Scientist: The target is the ribosome assembly RNA-binding protein YhbY from Pseudomonadota: MELSDSQKKHLKGLAHDLNPVVMIGQHGLKPSIMEAIDQALEHHQLIKIRISADNRDLRDEWLAKILEHVSEASVIQKIGHIVVLYQRNPKKPDMTRHSS

The starting antibody Fv, numbered sequentially along each chain, is: VH: QVQLKQSGAELVRPGASVKLSCKASGYNQSQHRLNWLKKRPGQGLEWIARIAQGNGQTYYNENFKDKATLTAEKSSSNVYMQLSSLTSEDSAVYFCARVYWIEEPGALKLEMVWGTGTTVTVSS VL: DIVMTQSQKFMSTSGGDRVSITCKTSQNVFFSLAWFQQKPGQSPKLLIYSSYKRSTGVSDRFTGSGSGTEFIFTISYAQSEDLADYFCHQARSGPWTFGAGTKLELK

Here is the predicted structure of the unmutated complex.
Amino acid sequence: MELSDSQKKHLKGLAHDLNPVVMIGQHGLKPSIMEAIDQALEHHQLIKIRISADNRDLRDEWLAKILEHVSEASVIQKIGHIVVLYQRNPKKPDMTRHSS
Amino acid sequence: QVQLKQSGAELVRPGASVKLSCKASGYNQSQHRLNWLKKRPGQGLEWIARIAQGNGQTYYNENFKDKATLTAEKSSSNVYMQLSSLTSEDSAVYFCARVYWIEEPGALKLEMVWGTGTTVTVSS
Amino acid sequence: DIVMTQSQKFMSTSGGDRVSITCKTSQNVFFSLAWFQQKPGQSPKLLIYSSYKRSTGVSDRFTGSGSGTEFIFTISYAQSEDLADYFCHQARSGPWTFGAGTKLELK
């Protein structure tokens, strides 16, 4: 379950050109957003989400709840309002392998 | 309130397999993730695995990936955990549990529902 | 795996006293820590989540505090119905891990 530094660096590279697939805005964090994140991780394994909370403390609170919800996911990168998450889906190709 | 109903106690022999059930109800497809946990006397709970009931997606604790297999029936609310190659170390109470979020004004609230537990006794 | 340590295996109460139980984590879990109560023959009951938030229907006698790697669960005025096992839980990082528990007993 733990990613090596090399694996994280690889995933950061893959994430660079991704567009956010889940956006959390003025309507806030809702159960439907949690479910959207589940589905996005299941489908893509590596996703970018945008968390546009009014302040950093609220953004961090929302992220913490998201991570509790998807506790098998890893944070690959966190820059400003953007968070990159990775969750392995065994039914899909392993994105952490360079030769696979 | 939503309840998780678990199958009855099991008395089994070493080397056998056992299949435990948990009936989940009262939620939409994306909130139907079900966890299985093991409790032995004098030890903390151990998380075994999680299954999304709607599509059968599973995630396993590495320590249990060769011991436990989770399946779900789409036509019913039943989720199953099969434990294989039983030993005395597998004697425990096994719980299913569901975690979900409830929207309240200005907040998300965590809710958790546990099954009643199934005792598995592996005879020597 | 994140190791959850409850150094107190047992605690005694005479009733009406303040009881505090500690939980230490091997890695930073920020505020993502929960406390459960479990009575003999029963399923666990969630009391506290997110370090300090009470679950539905939980008495305000139960409080939680802490962040990062060190957390405290407190019963303001221990009562006979509070005699149970109490354990901490983190869901910040998979796999879920749990403390071994602290049993509250009558002195």

Colleague: All structures and binding effects here are predictions, not experimental findings.

Scientist: The first design changes the heavy chain: arginine in place of Ser30, histidine in place of Gly56 and aspartate in place of Leu108. Ser30 has no steady contact, Gly56 grazes target Lys91, and Leu108 rests against target Leu29, Lys30 and Pro31. How does it fare?

Colleague: It ranks far worse than the start, with no reliable pose. A charge may suit Leu108's largely nonpolar patch poorly, though any of the three could be responsible.

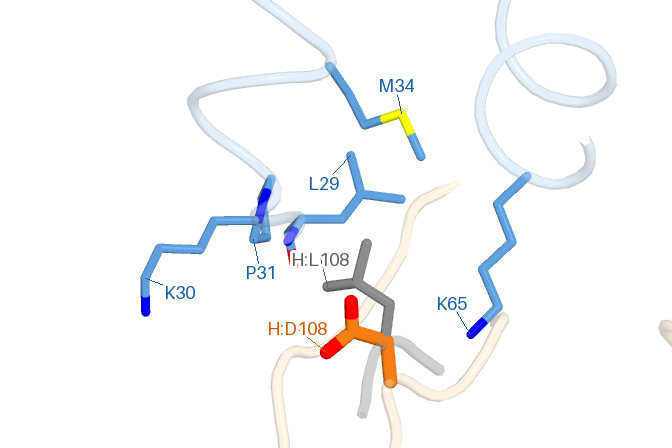
Aspartate in place of heavy Leu108, overlaid on the earlier pose near target Leu29, Lys30 and Pro31, with the old side chain gray, the new orange and the target blue. Each close-up shows one of several predicted models, with close polar atoms joined by dashes; some don't hold up in repeat predictions, and the text doesn't count them.

Scientist: What about serine in place of heavy Asn28, Arg50 and Gly56? Asn28 lacks steady contacts, Arg50 brushes target Ser71 and Glu72, and Gly56 skims target Lys91.

Colleague: That is predicted to be very damaging, leaving the pose uncertain. Losing a positive charge near Glu72 may contribute.

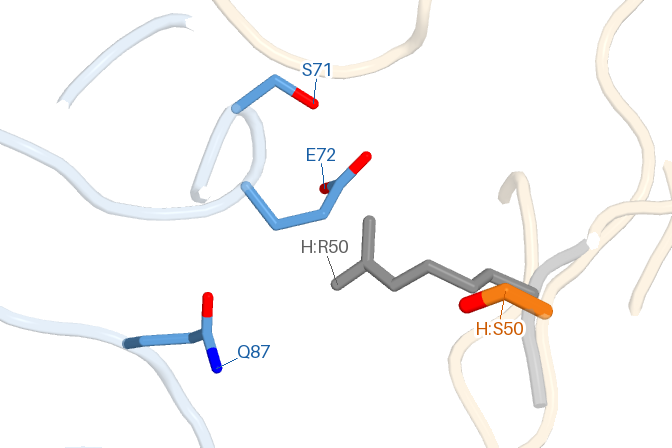
Serine in place of heavy Arg50, overlaid on the earlier pose near target Ser71 and Glu72.

Scientist: And threonine in place of heavy Asn28, alanine in place of light Ser51 and valine in place of light Gly94? Only Gly94 has a steady contact, a backbone hydrogen bond with target Ser71.

Colleague: This ranks better and becomes the running best. Val94 keeps that bond and packs against target Ser71 and Glu72, while heavy Arg33 gains a salt bridge to Glu72. The other two still lack steady contacts, so valine's added surface is a plausible but unisolated cause.

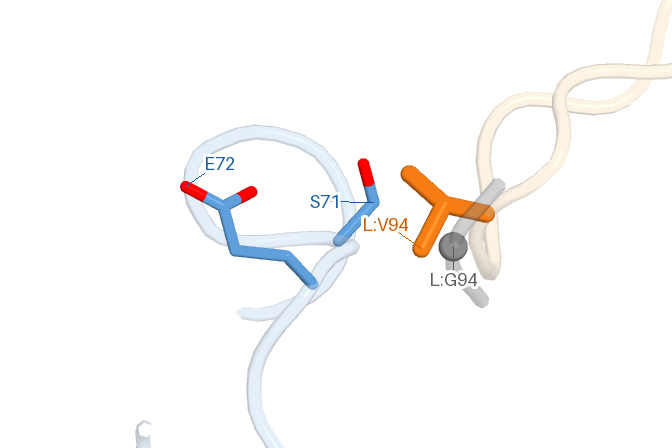
Valine in place of light Gly94, beside target Ser71 and Glu72.

Scientist: Take glycine in place of heavy Tyr59, phenylalanine in place of heavy Trp101 and glutamate in place of light Ser32. On the target, Tyr59 contacts Glu72 and Gln87, Trp101 lies against Met34, Lys65 and His69, hydrogen-bonding the last, and Ser32 grazes Ala64 and Glu68.

Colleague: The design ranks far worse, without a dependable pose. Glycine removes a ring, phenylalanine lacks tryptophan's hydrogen-bond donor, and glutamate may repel Glu68; their effects cannot be separated.

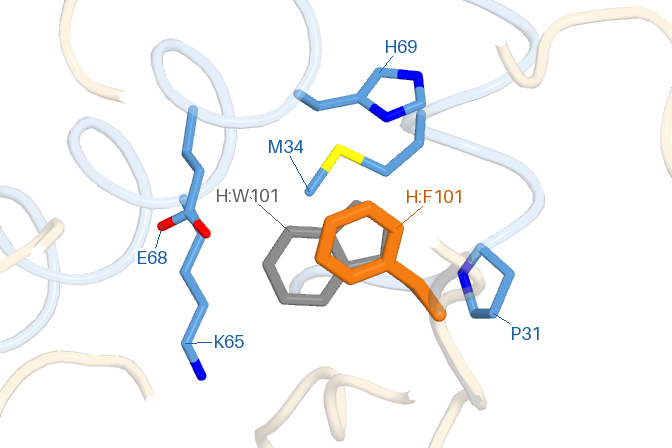
Phenylalanine in place of heavy Trp101, overlaid on the earlier pose near target Met34, Lys65 and His69.

Scientist: Heavy Glu103 leans on target Lys30 and Pro31 and forms a salt bridge with that lysine. What does phenylalanine in place of Glu103 do?

Colleague: Binding is predicted to be much weaker, and no convincing pose emerges. The charge pair probably matters more than any packing a ring could offer.

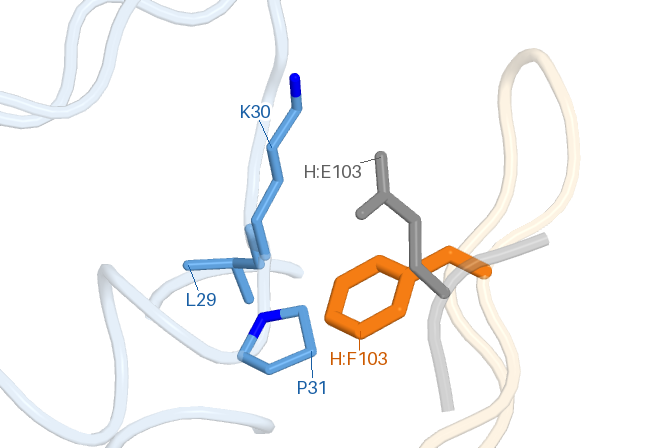
Phenylalanine in place of heavy Glu103, near target Lys30 and Pro31.

Scientist: How about lysine in place of heavy Arg33, arginine in place of light Ser32 and asparagine in place of light Ala91? Arg33 bridges target Asp38 and Glu72 and hydrogen-bonds target His69; Ser32 skims target Ala64 and Glu68, and Ala91 sits against Glu68.

Colleague: Together they are predicted to be very damaging, with the pose unresolved. Lysine may not reach all of arginine's partners, or the larger light-chain residues may crowd Glu68.

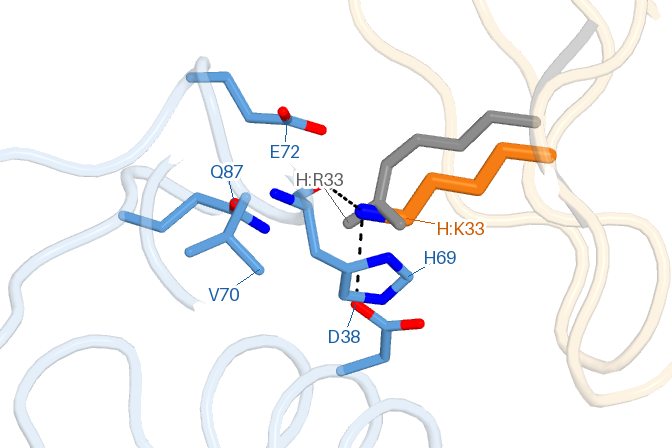
Lysine in place of heavy Arg33, near target Asp38, His69 and Glu72.

Scientist: Suppose we have arginine in place of heavy Tyr59, which packs against target Glu72 and hydrogen-bonds target Gln87?

Colleague: It ranks far worse. Arginine still contacts Glu72 but bonds to target Arg88's backbone instead of Gln87, and heavy Arg33's bond moves from target His69's side chain to its backbone. Tyrosine's flat ring may fit better than a flexible chain.

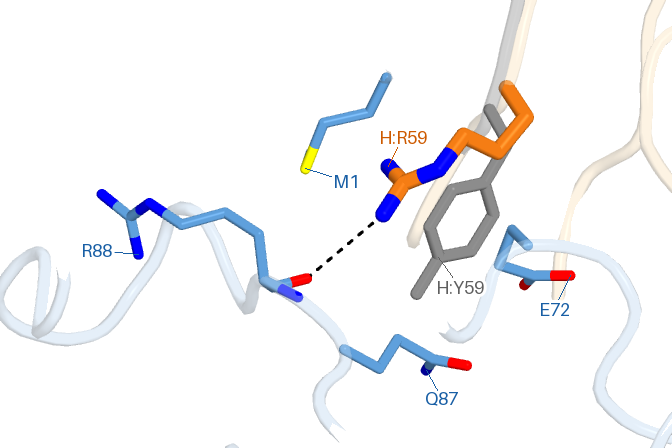
Arginine in place of heavy Tyr59, near target Glu72, Gln87 and Arg88.

Scientist: Consider, in the heavy chain, valine in place of Arg33, serine in place of Asn55 and proline in place of Ile102. On the target, Arg33 links Asp38, His69 and Glu72, Asn55 bonds to Glu42 and Lys91, and Ile102 brushes Pro31.

Colleague: Predicted binding is far weaker, with no trustworthy pose. Valine cannot form salt bridges, although the shorter serine or a proline-distorted loop could also contribute.

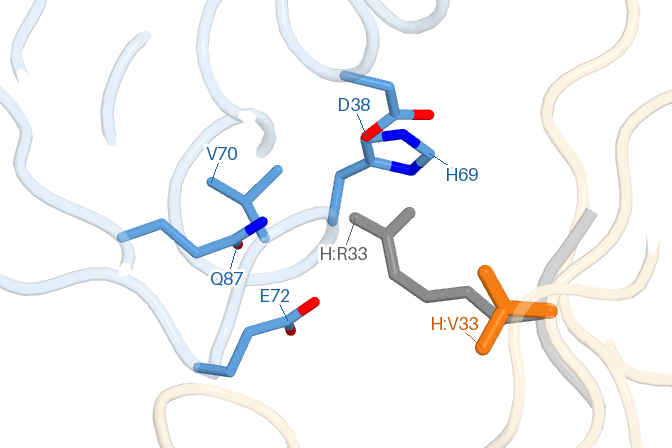
Valine in place of heavy Arg33, overlaid on the earlier pose near target Asp38, His69 and Glu72.

Scientist: And leucine in place of heavy Ala52, which has no steady target contact?

Colleague: That is predicted to be advantageous, and it joins the running best. Leucine only grazes target Glu72 and Gln87, but heavy Arg33 gains contacts with target Val70 and His69's backbone, while heavy Asn55 loses its bond to target Glu42. Leucine may help by settling its neighbors.

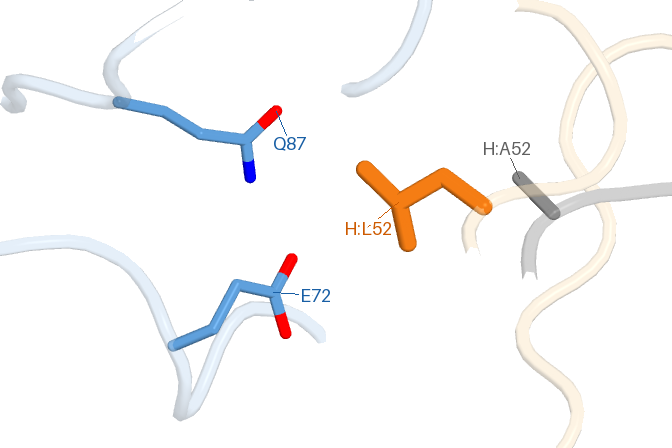
Leucine in place of heavy Ala52, near target Glu72 and Gln87.

Scientist: What about isoleucine in place of heavy Arg50, arginine in place of heavy Ile102 and threonine in place of light Ser50? Arg50 now hydrogen-bonds target Ser71 and pairs with target Glu72; Ile102 skims target Pro31, and Ser50 has no steady partner.

Colleague: The combination ranks far worse and yields no reliable pose. Isoleucine can make neither of Arg50's polar interactions, a likely though unisolated cost.

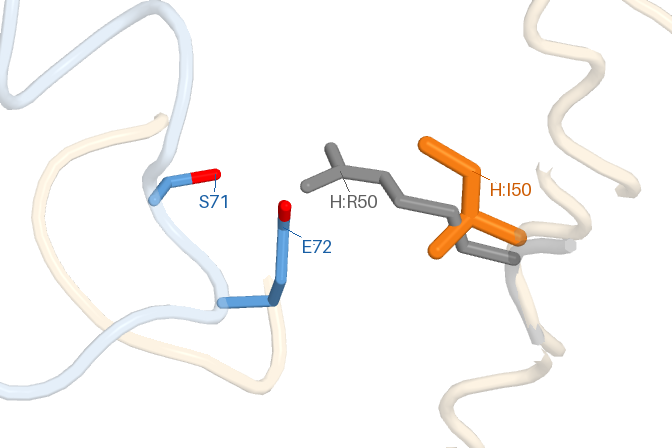
Isoleucine in place of heavy Arg50, overlaid on the earlier pose near target Ser71 and Glu72.

Scientist: Heavy Tyr59 still rests on target Glu72. What happens with lysine in place of Tyr59?

Colleague: The design is predicted to bind much more weakly. Lysine merely brushes target Met1, and heavy Arg33 loses its bonds to target His69. Positive charge near Glu72 apparently cannot replace the ring.

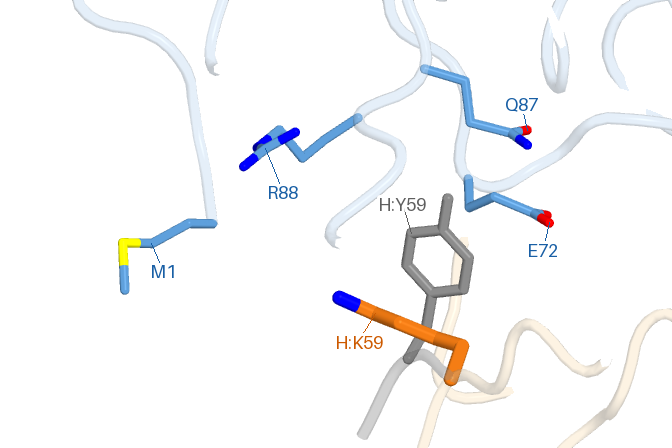
Lysine in place of heavy Tyr59, near target Met1 and Glu72.

Scientist: And asparagine in place of heavy Gln31, which lies against target Asp38?

Colleague: It is predicted to be tolerated, ranking about level, so Gln31 stays. The shorter amide has no steady contact, suggesting that this packing contributes little.

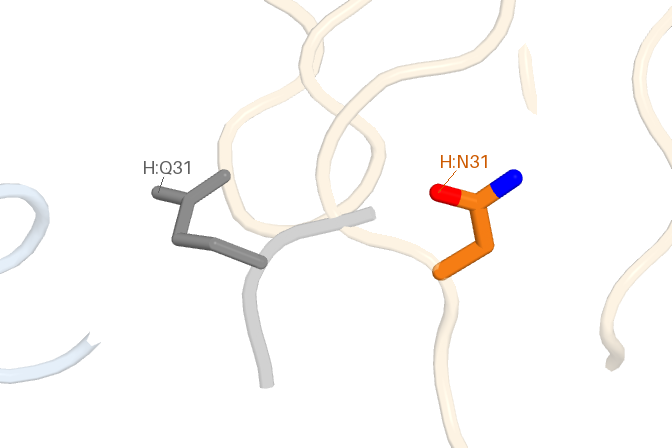
Asparagine in place of heavy Gln31, with the old binder overlaid on the new pose and no target residue close enough to draw.

Scientist: How does phenylalanine in place of heavy Leu52 fare? The leucine lightly touches target Glu72 and Gln87.

Colleague: It ranks about the same, and leucine is kept. The ring packs against Glu72, and heavy Asn55 and light Val94 regain hydrogen bonds, without net benefit. Either bulky nonpolar residue seems to suffice.

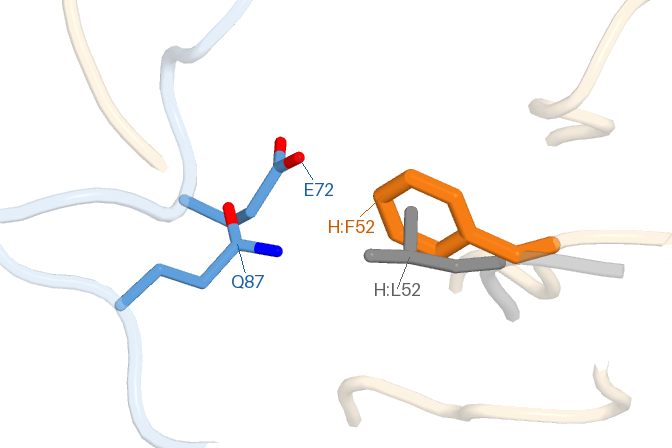
Phenylalanine in place of heavy Leu52, near target Glu72 and Gln87.

Scientist: Take, in the heavy chain, isoleucine in place of Ser30, phenylalanine in place of Arg33 and aspartate in place of Tyr59. On the target, Ser30 grazes Gln39, Arg33 engages Asp38, His69, Val70 and Glu72, and Tyr59 rests on Glu72.

Colleague: These are predicted to be very damaging, and the pose is uncertain. Removing salt bridges while adding negative charge beside Glu72 plausibly suits this acidic patch poorly.

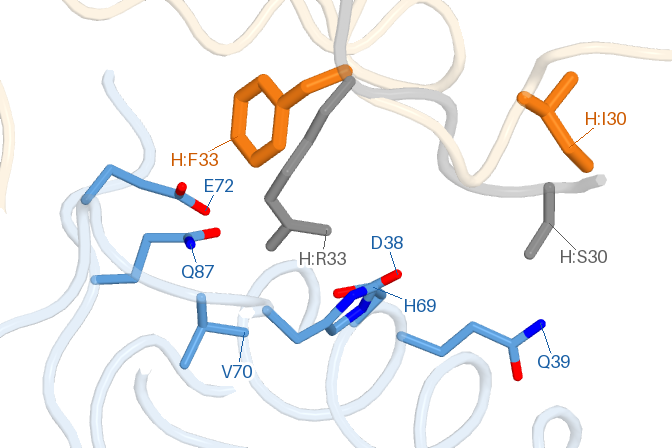
Phenylalanine in place of heavy Arg33 and isoleucine in place of heavy Ser30, overlaid on the earlier pose near target Asp38, Gln39 and Glu72.

Scientist: And methionine in place of heavy Tyr59, the ring against target Glu72?

Colleague: It ranks far worse. Methionine keeps that packing, but heavy Arg33 loses a hydrogen bond to target His69, and heavy Arg50 one to target Ser71. Tyrosine may brace this network in a way that flexible chains, charged or not, cannot.

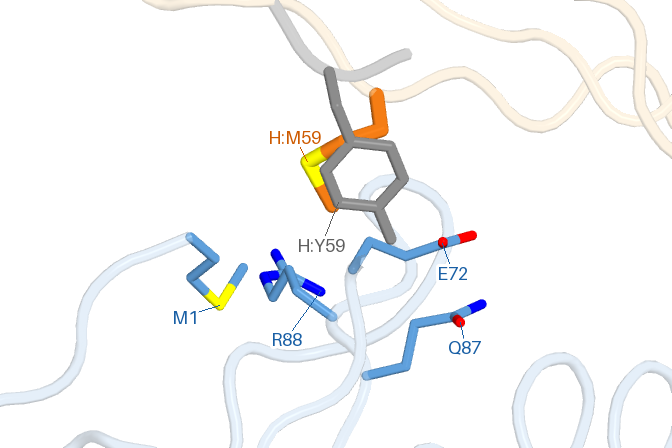
Methionine in place of heavy Tyr59, near target Glu72 and Gln87.

Scientist: What about threonine in place of heavy Gly54, which just reaches target Glu42?

Colleague: The design is predicted to bind more tightly and becomes the running best. Threonine hydrogen-bonds Glu42, and heavy His32 now packs against target Asp38. The hydroxyl probably helps by giving the carboxylate a partner that glycine's lone hydrogen cannot provide.

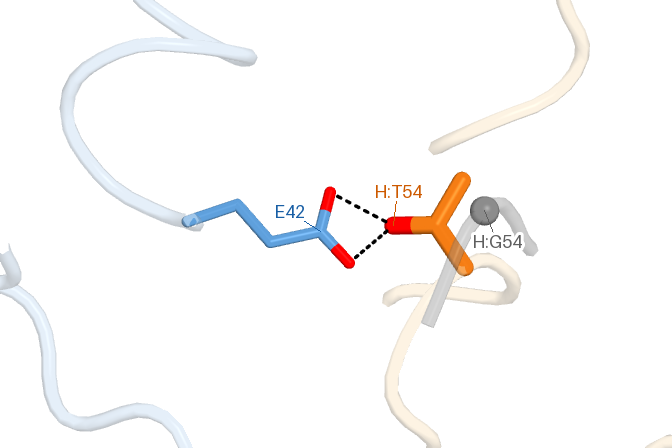
Threonine in place of heavy Gly54, beside target Glu42.

Scientist: Which design is best overall?

Colleague: That one, which ranks far better than the start and has a confidently predicted interface. It carries heavy Thr28, Leu52 and Thr54, with light Ala51 and Val94: VH: QVQLKQSGAELVRPGASVKLSCKASGYTQSQHRLNWLKKRPGQGLEWIARILQTNGQTYYNENFKDKATLTAEKSSSNVYMQLSSLTSEDSAVYFCARVYWIEEPGALKLEMVWGTGTTVTVSS VL: DIVMTQSQKFMSTSGGDRVSITCKTSQNVFFSLAWFQQKPGQSPKLLIYSAYKRSTGVSDRFTGSGSGTEFIFTISYAQSEDLADYFCHQARSVPWTFGAGTKLELK

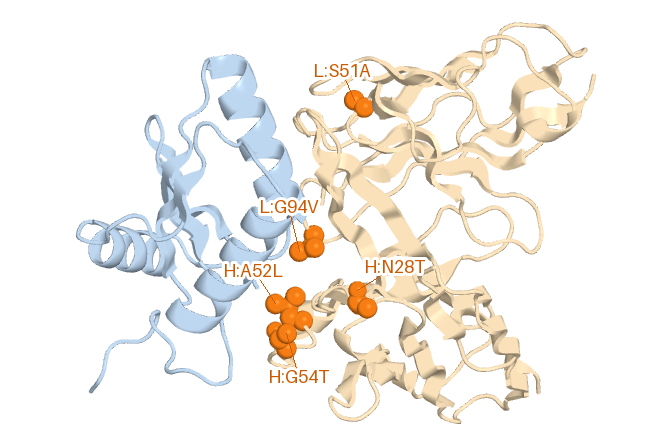
The final complex, target pale blue and binder pale orange, with side chains that differ from the start as orange spheres.

Scientist: So what does this target want?

Colleague: The predictions favor tyrosine at heavy 59 against target Glu72, a bulky nonpolar residue nearby at heavy 52, a hydroxyl at heavy 54 for target Glu42, and glutamate at heavy 103 for target Lys30.

On evidence from combined substitutions only, they also favor heavy Arg33 and Arg50 facing the target's Asp38 and Glu72 patch, heavy Trp101 against target Met34 and His69, nonpolar heavy Leu108 against target Leu29 and Pro31, and light Val94 beside target Ser71. They argue against trading Tyr59 for a flexible chain, even a positively charged one, and against removing the charges that form those salt bridges.